Q: The target is the addiction module toxin RelE from Methanobrevibacter: MKKYKIQIIRKYKNYLDDLKKSNLSLQNQLCDKIKEIQKNPYKSKFKTIKNTDGCRRARSGDYRIIYFVERETIFITKIDLRKNIYKSNSNVKNFNNNIT

The starting binder is a nanobody, numbered sequentially: QVQLVESGGGMVQPGGSLRLSCAASGFTFSNRIMSWVRRAPGKGPEWVSYIVGAFGNILYADSVKGRFTISRDNAKNTLYLQMNSLKPEDTALYYCARVNAYRGGRDYWGQGTQVTVSS

Computed backbone of the complex, before any changes:
Amino acid sequence: MKKYKIQIIRKYKNYLDDLKKSNLSLQNQLCDKIKEIQKNPYKSKFKTIKNTDGCRRARSGDYRIIYFVERETIFITKIDLRKNIYKSNSNVKNFNNNIT
Amino acid sequence: QVQLVESGGGMVQPGGSLRLSCAASGFTFSNRIMSWVRRAPGKGPEWVSYIVGAFGNILYADSVKGRFTISRDNAKNTLYLQMNSLKPEDTALYYCARVNAYRGGRDYWGQGTQVTVSS
């Protein structure tokens, strides 16, 4: 069985670490989804995103996790609230502002 | 048709800086996953950095964090790697690559540009 390495953009790793203090339930939820992705990143429920060279999306409640696979590594590139749901909670854009 | 041409390599002393360039033709890379990859003598390829064009996210290998900066100029269809505080361990042939994550790998790369860090 192939084991994948996980690489997470520092912003989102820091966000997950901060959740240990502010919302442990959500931290566990998101980390459990990342473990599920690690076991099989190609599950059919993890849909490819059009026009992204094969990036995939996993859903965890109101959150989405964006990643791609390259060789033996899964690169977690974004963790974000679903856009339509978060429009009523204007501050979630802080996840998205780490665009270079 | 697709072509990636790396340039900007050279010899530099430890602590020095170099800026690598990758000119792309035959495709527009503004929404692509692009990468810098290096191959040190006697070693296999090692990823250095990714830029995920569709979302604008950037990743660095731990060995280069804080020293290297990936960037791009979409108008010139050119990818850059600014390398500061260079170490002898950074000596390698540096490649620009396009990632195809459907296949889980790289589907195009150039001939590479040599970076040599020695006193």

A: Every structure and binding effect here comes from computed models of the complex, not from measurement.

Q: Binder Y50, in CDR2, lies against target F68, E70 and F75 and hydrogen-bonds to E70. Binder G104, in CDR3, shares a backbone hydrogen bond with target R71. What does Y50L+G104A mean for binding?

A: Reduced binding is predicted. The variant has no reliable pose. Leucine lacks tyrosine's ring and hydroxyl, and alanine restricts the backbone more than glycine, so either change could be responsible.

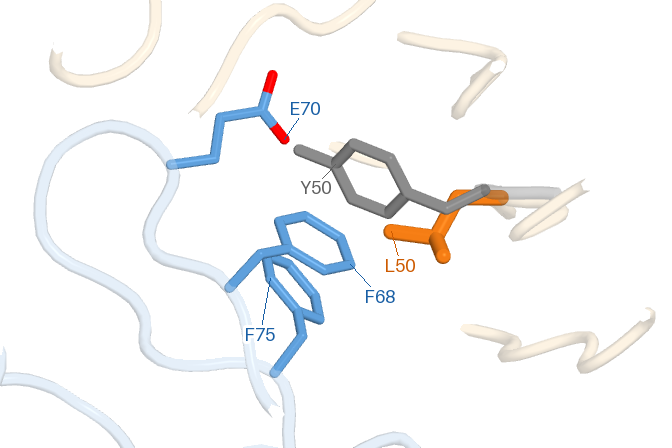
Y50L beside target F68, E70 and F75, with the old side chain gray, the new one orange and target residues blue. These views use one predicted model apiece and draw its polar contacts as dashes; only those that persist from model to model count as bonds in the text.

Q: Binder A101 bonds backbone to backbone with target D53 and touches G54 and F68. Binder R106 forms a salt bridge with target E70, near the positive R71. Is A101H+R106Q at least as good as the start?

A: No, it is predicted to fall short. Its placement is uncertain, but histidine may crowd a small space, and neutral glutamine cannot keep the salt bridge.

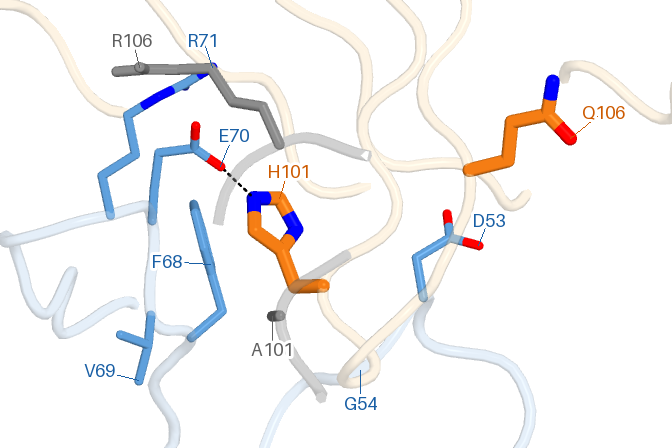
A101H+R106Q with target D53, G54, F68, E70 and R71.

Q: Does R106N alone, replacing that partner of target E70, improve binding, or is it a liability?

A: It's a predicted liability. No dependable pose emerges, but the result suggests that arginine's attraction to target E70 outweighs any repulsion from R71.

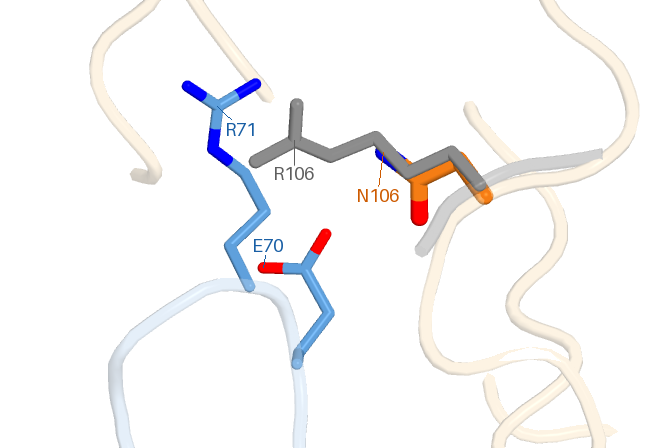
R106N laid onto the earlier design's pose, near target E70 and R71.

Q: In CDR2, V52 rests on target F68, and F55 on target T52, C55 and I66. Is V52Y+F55Y likely to reinforce the interaction?

A: No, it is expected to undermine it severely. The new contacts cannot be read with confidence. Extra bulk and hydroxyl groups may fit this largely nonpolar patch poorly, though the two changes cannot be separated.

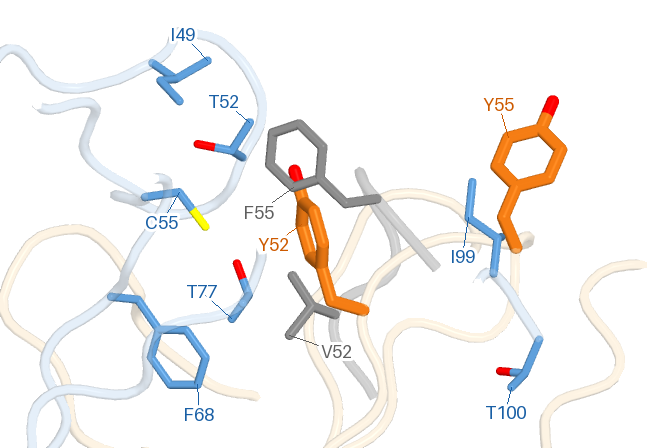
V52Y+F55Y laid onto the earlier design's pose, with target residues including T52, C55 and F68.

Q: What is the consequence of V52P, changing only the valine that meets target F68?

A: Greatly reduced binding is predicted, with no trustworthy pose. Proline removes a backbone hydrogen-bond donor and constrains the chain, which might distort CDR2 as well as sacrifice valine's fit.

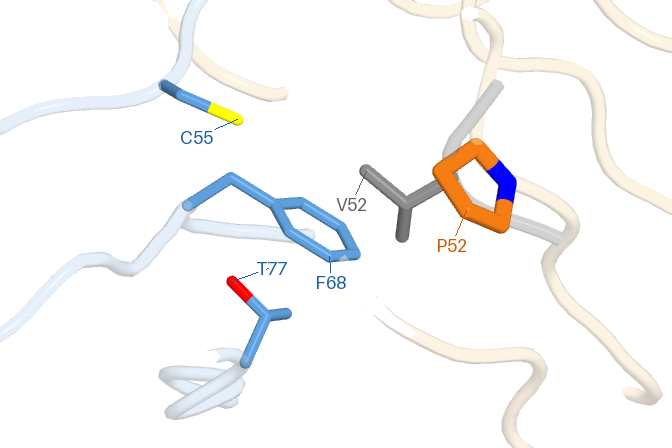
V52P with target C55, F68 and T77.

Q: Binder R32, in CDR1, forms a salt bridge with target D53, while binder A101 contacts target D53, G54 and F68. Does R32Y+A101G at least match the start?

A: No, it falls short in the predictions, and its pose is unresolved. Tyrosine gives up the charge pairing and glycine the methyl group available for packing, so either loss may matter.

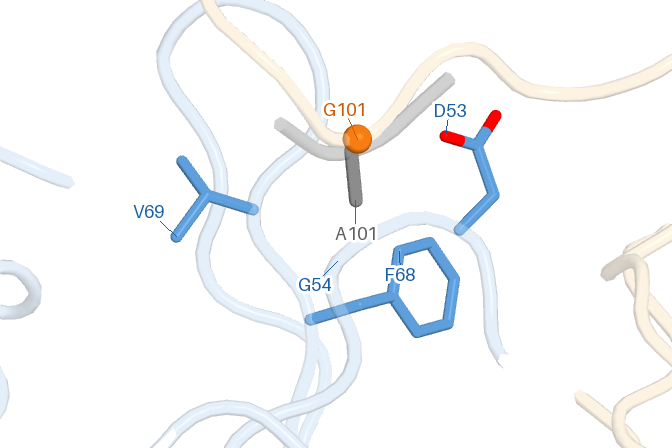
A101G with target D53, G54, F68 and V69.

Q: Binder L59, in CDR2, sits against target I9 and F75. Is L59Q a help or a liability?

A: It's a large predicted liability. The models settle on no convincing arrangement, but a polar amide is probably a poor substitute for leucine against these hydrophobic side chains. The start remains the best design so far.

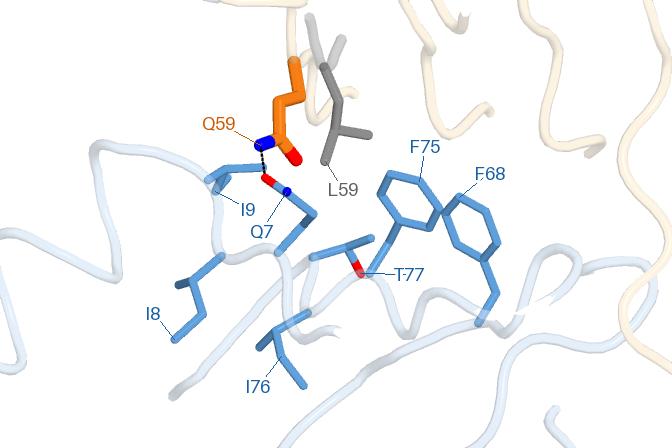
L59Q among target residues including Q7, I9 and F75.

Q: Binder F29, in CDR1, has no consistent target contact. Binder N57, in CDR2, touches target I9 and T77 and hydrogen-bonds to the T77 backbone. Is F29I+N57A likely to reinforce the interaction?

A: Yes, reinforcement is predicted, and both changes carry forward. Binder A57 keeps only the packing against target T77, and binder I29 still makes no steady contact. A small side chain may suit position 57, or isoleucine may help shape CDR1; neither is tested alone.

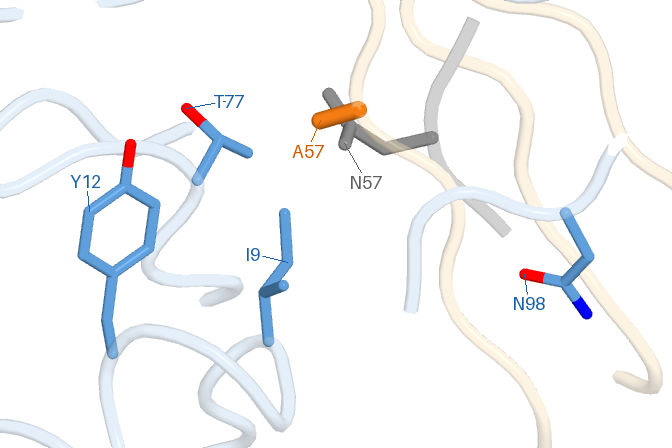
N57A with target I9, Y12, T77 and N98.

Q: On this new background, binder A57 rests against target T77. What does A57Y do to binding?

A: Predicted binding drops sharply. The tyrosine touches target T77 and K78 and hydrogen-bonds to K78, but the pose shifts and binder A101 loses target F68. The ring seems to gain local contacts at the expense of the wider fit.

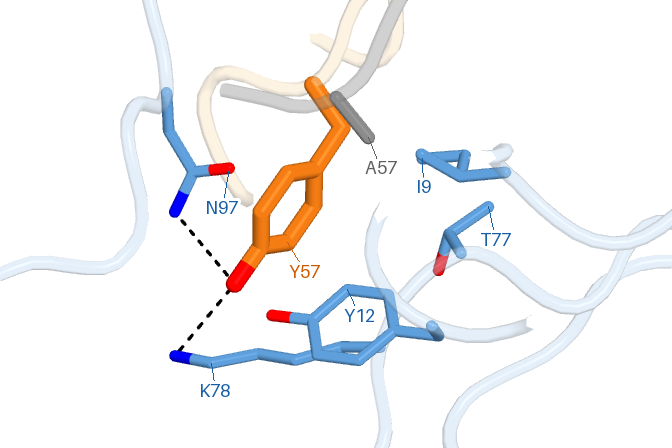
A57Y with target residues including I9, T77 and K78.

Q: Binder N31, in CDR1, only grazes target D53. I need something at least as good as the best design so far. Does N31R clear that bar?

A: Yes, it is predicted to match it, though it is not kept. Arginine also just brushes target D53, so its charge probably adds little from this position.

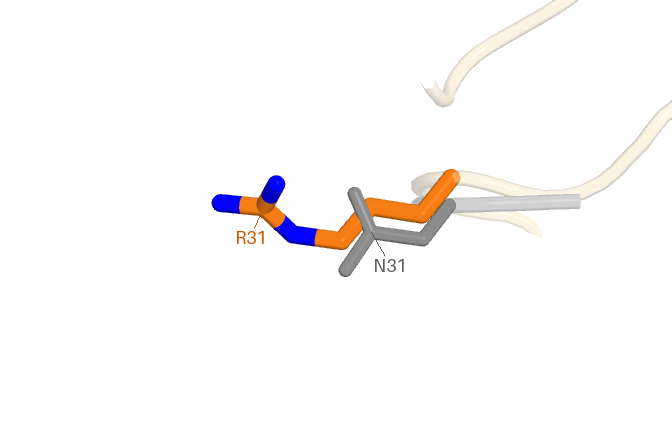
N31R, with no target residue close enough to be drawn.

Q: Binder G56, in CDR2, lightly touches target N89, and binder Y102, in CDR3, lies on target T48, D53 and G54. Does G56N+Y102D improve binding or hinder it?

A: It improves predicted binding, and both changes join the best design so far. Binder N56 has no steady contact, D102 only skims the tyrosine's former partners, and G104 loses its backbone bond to target R71. These contacts do not explain the gain, and neither change can be credited alone.

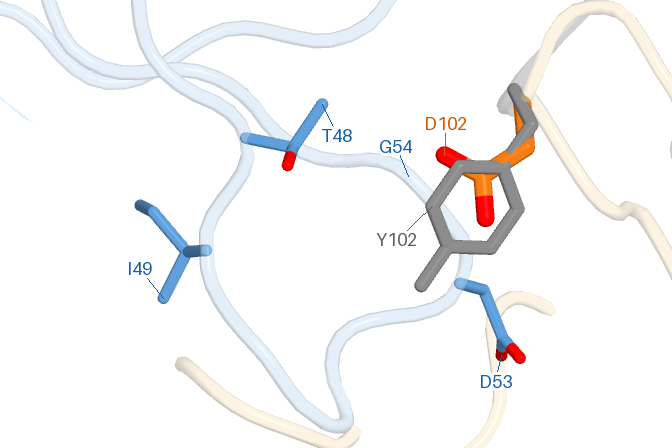
Y102D with target T48, I49, D53 and G54.

Q: Is the interaction likely to be reinforced by V52S, at the binder valine lying against target F68?

A: No, it is predicted to be badly undermined. Serine scarcely reaches target C55 and F68, and binder V99 loses contact with target E70. Together with the tyrosine and proline variants, this suggests a need for valine's compact, branched, nonpolar shape.

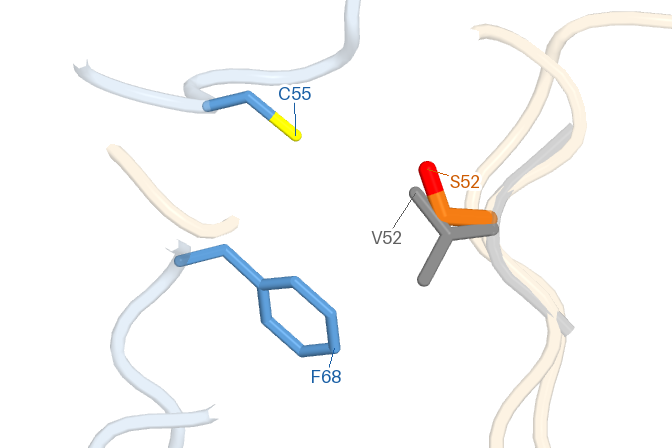
V52S near target C55 and F68, with the old binder laid onto the new pose.

Q: Binder R103, in CDR3, has no stable target contact in the best design so far. How does R103I affect binding?

A: Reduced binding is expected. Isoleucine makes no stable contact either, so the contacts leave this unexplained. An effect on the loop's shape or charge is possible.

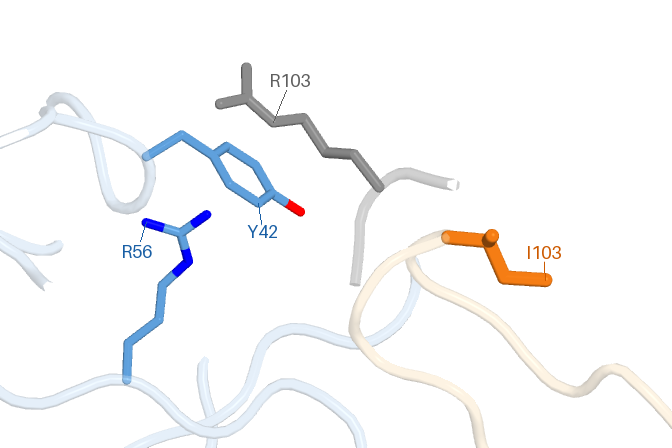
R103I with target Y42 and R56.

Q: Binder D107, in CDR3, sits near target E70, and both are negative. Does D107T at least equal the best design so far?

A: Yes, it is predicted to surpass it, and the change is kept. Threonine has no persistent target contact, so the benefit probably comes from relieving repulsion with target E70.

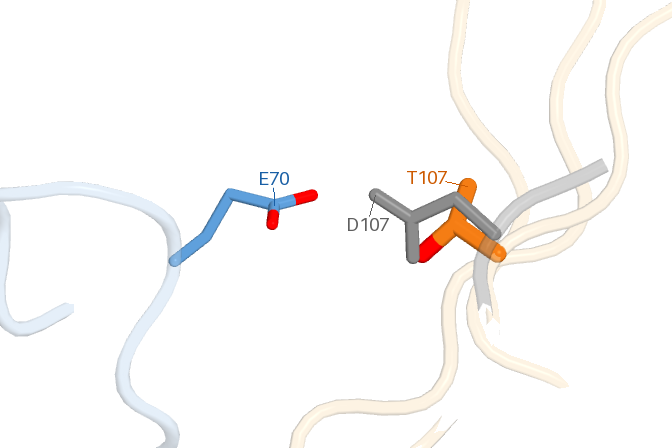
D107T with target E70.

Q: Binder I33, in CDR1, packs against target D53 and F68, and its backbone hydrogen-bonds to D53. Binder R98, in CDR3, only brushes that aspartate. Is I33R+R98Y an improvement or a liability?

A: It's a severe predicted liability. Binder R33 keeps those contacts, adding a hydrogen bond to the target D53 backbone and a salt bridge with target E70, while binder Y98 stays marginal. However, binder A101 loses its hold on target D53, G54 and F68. Either change may displace CDR3, at a cost the new bonds apparently cannot repay.

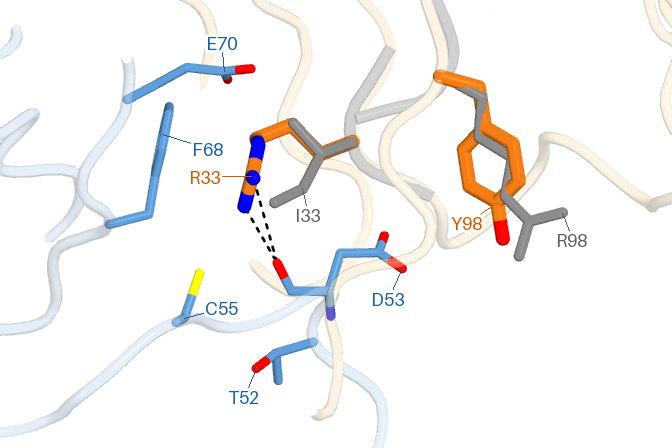
I33R+R98Y near target D53, F68 and E70, with the old binder laid onto the new pose.

Q: Binder Y50 still contacts target F68, E70 and F75, with a hydrogen bond to E70. Is Y50I likely to strengthen the interaction?

A: No, it is expected to weaken it. Isoleucine keeps target F68 and F75 but loses E70, and binder K65 now sits near the like-charged target R10. Hydrophobic packing alone seems insufficient here, consistent with the earlier variant containing Y50L.

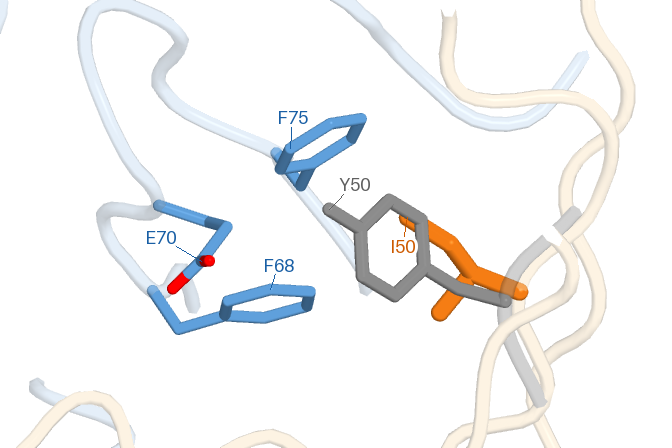
Y50I with target F68, E70 and F75.

Q: Which design comes out best overall?

A: The one carrying F29I+G56N+N57A+Y102D+D107T. It is predicted to bind far better than the start, with moderate confidence in its modelled interface.

Its sequence is: QVQLVESGGGMVQPGGSLRLSCAASGFTISNRIMSWVRRAPGKGPEWVSYIVGAFNAILYADSVKGRFTISRDNAKNTLYLQMNSLKPEDTALYYCARVNADRGGRTYWGQGTQVTVSS

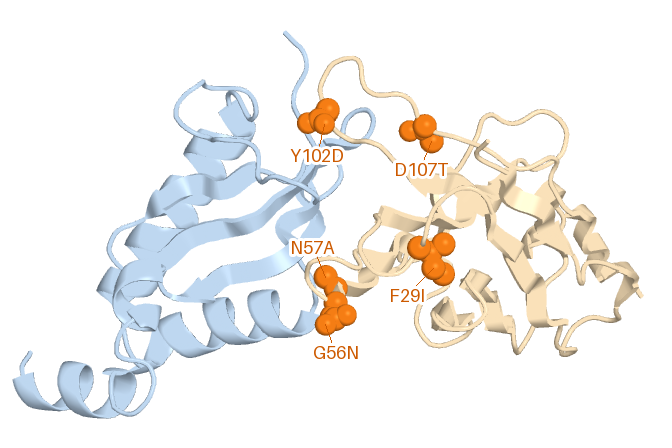
The whole final complex, with the target pale blue, the binder pale orange and side chains that differ from the start as orange spheres.

Q: What does this target want from a binder?

A: The predictions favor close nonpolar packing on the target's strands. Binder I33, Y50, V52 and A101 surround target F68, while binder W47, Y50 and L59 cover target F75, and binder F55 reaches target C55 and I66. Valine at binder position 52 and leucine at 59 look especially important, as does keeping bulk away from 57.

Around that patch, they favor partners for the target's acidic residues. Target D53 takes a salt bridge from binder R32 and backbone bonds from I33 and A101. Target E70 appears to suit tyrosine at binder position 50 and a neutral residue at 107. Arginine is also preferred at binder positions 103 and 106, although of these only R103 makes a steady contact in the final model, against target Y42.

The predictions argue against polar replacements in the hydrophobic patch, proline at binder position 52, and larger side chains that gain bonds while loosening binder A101's contact with target F68.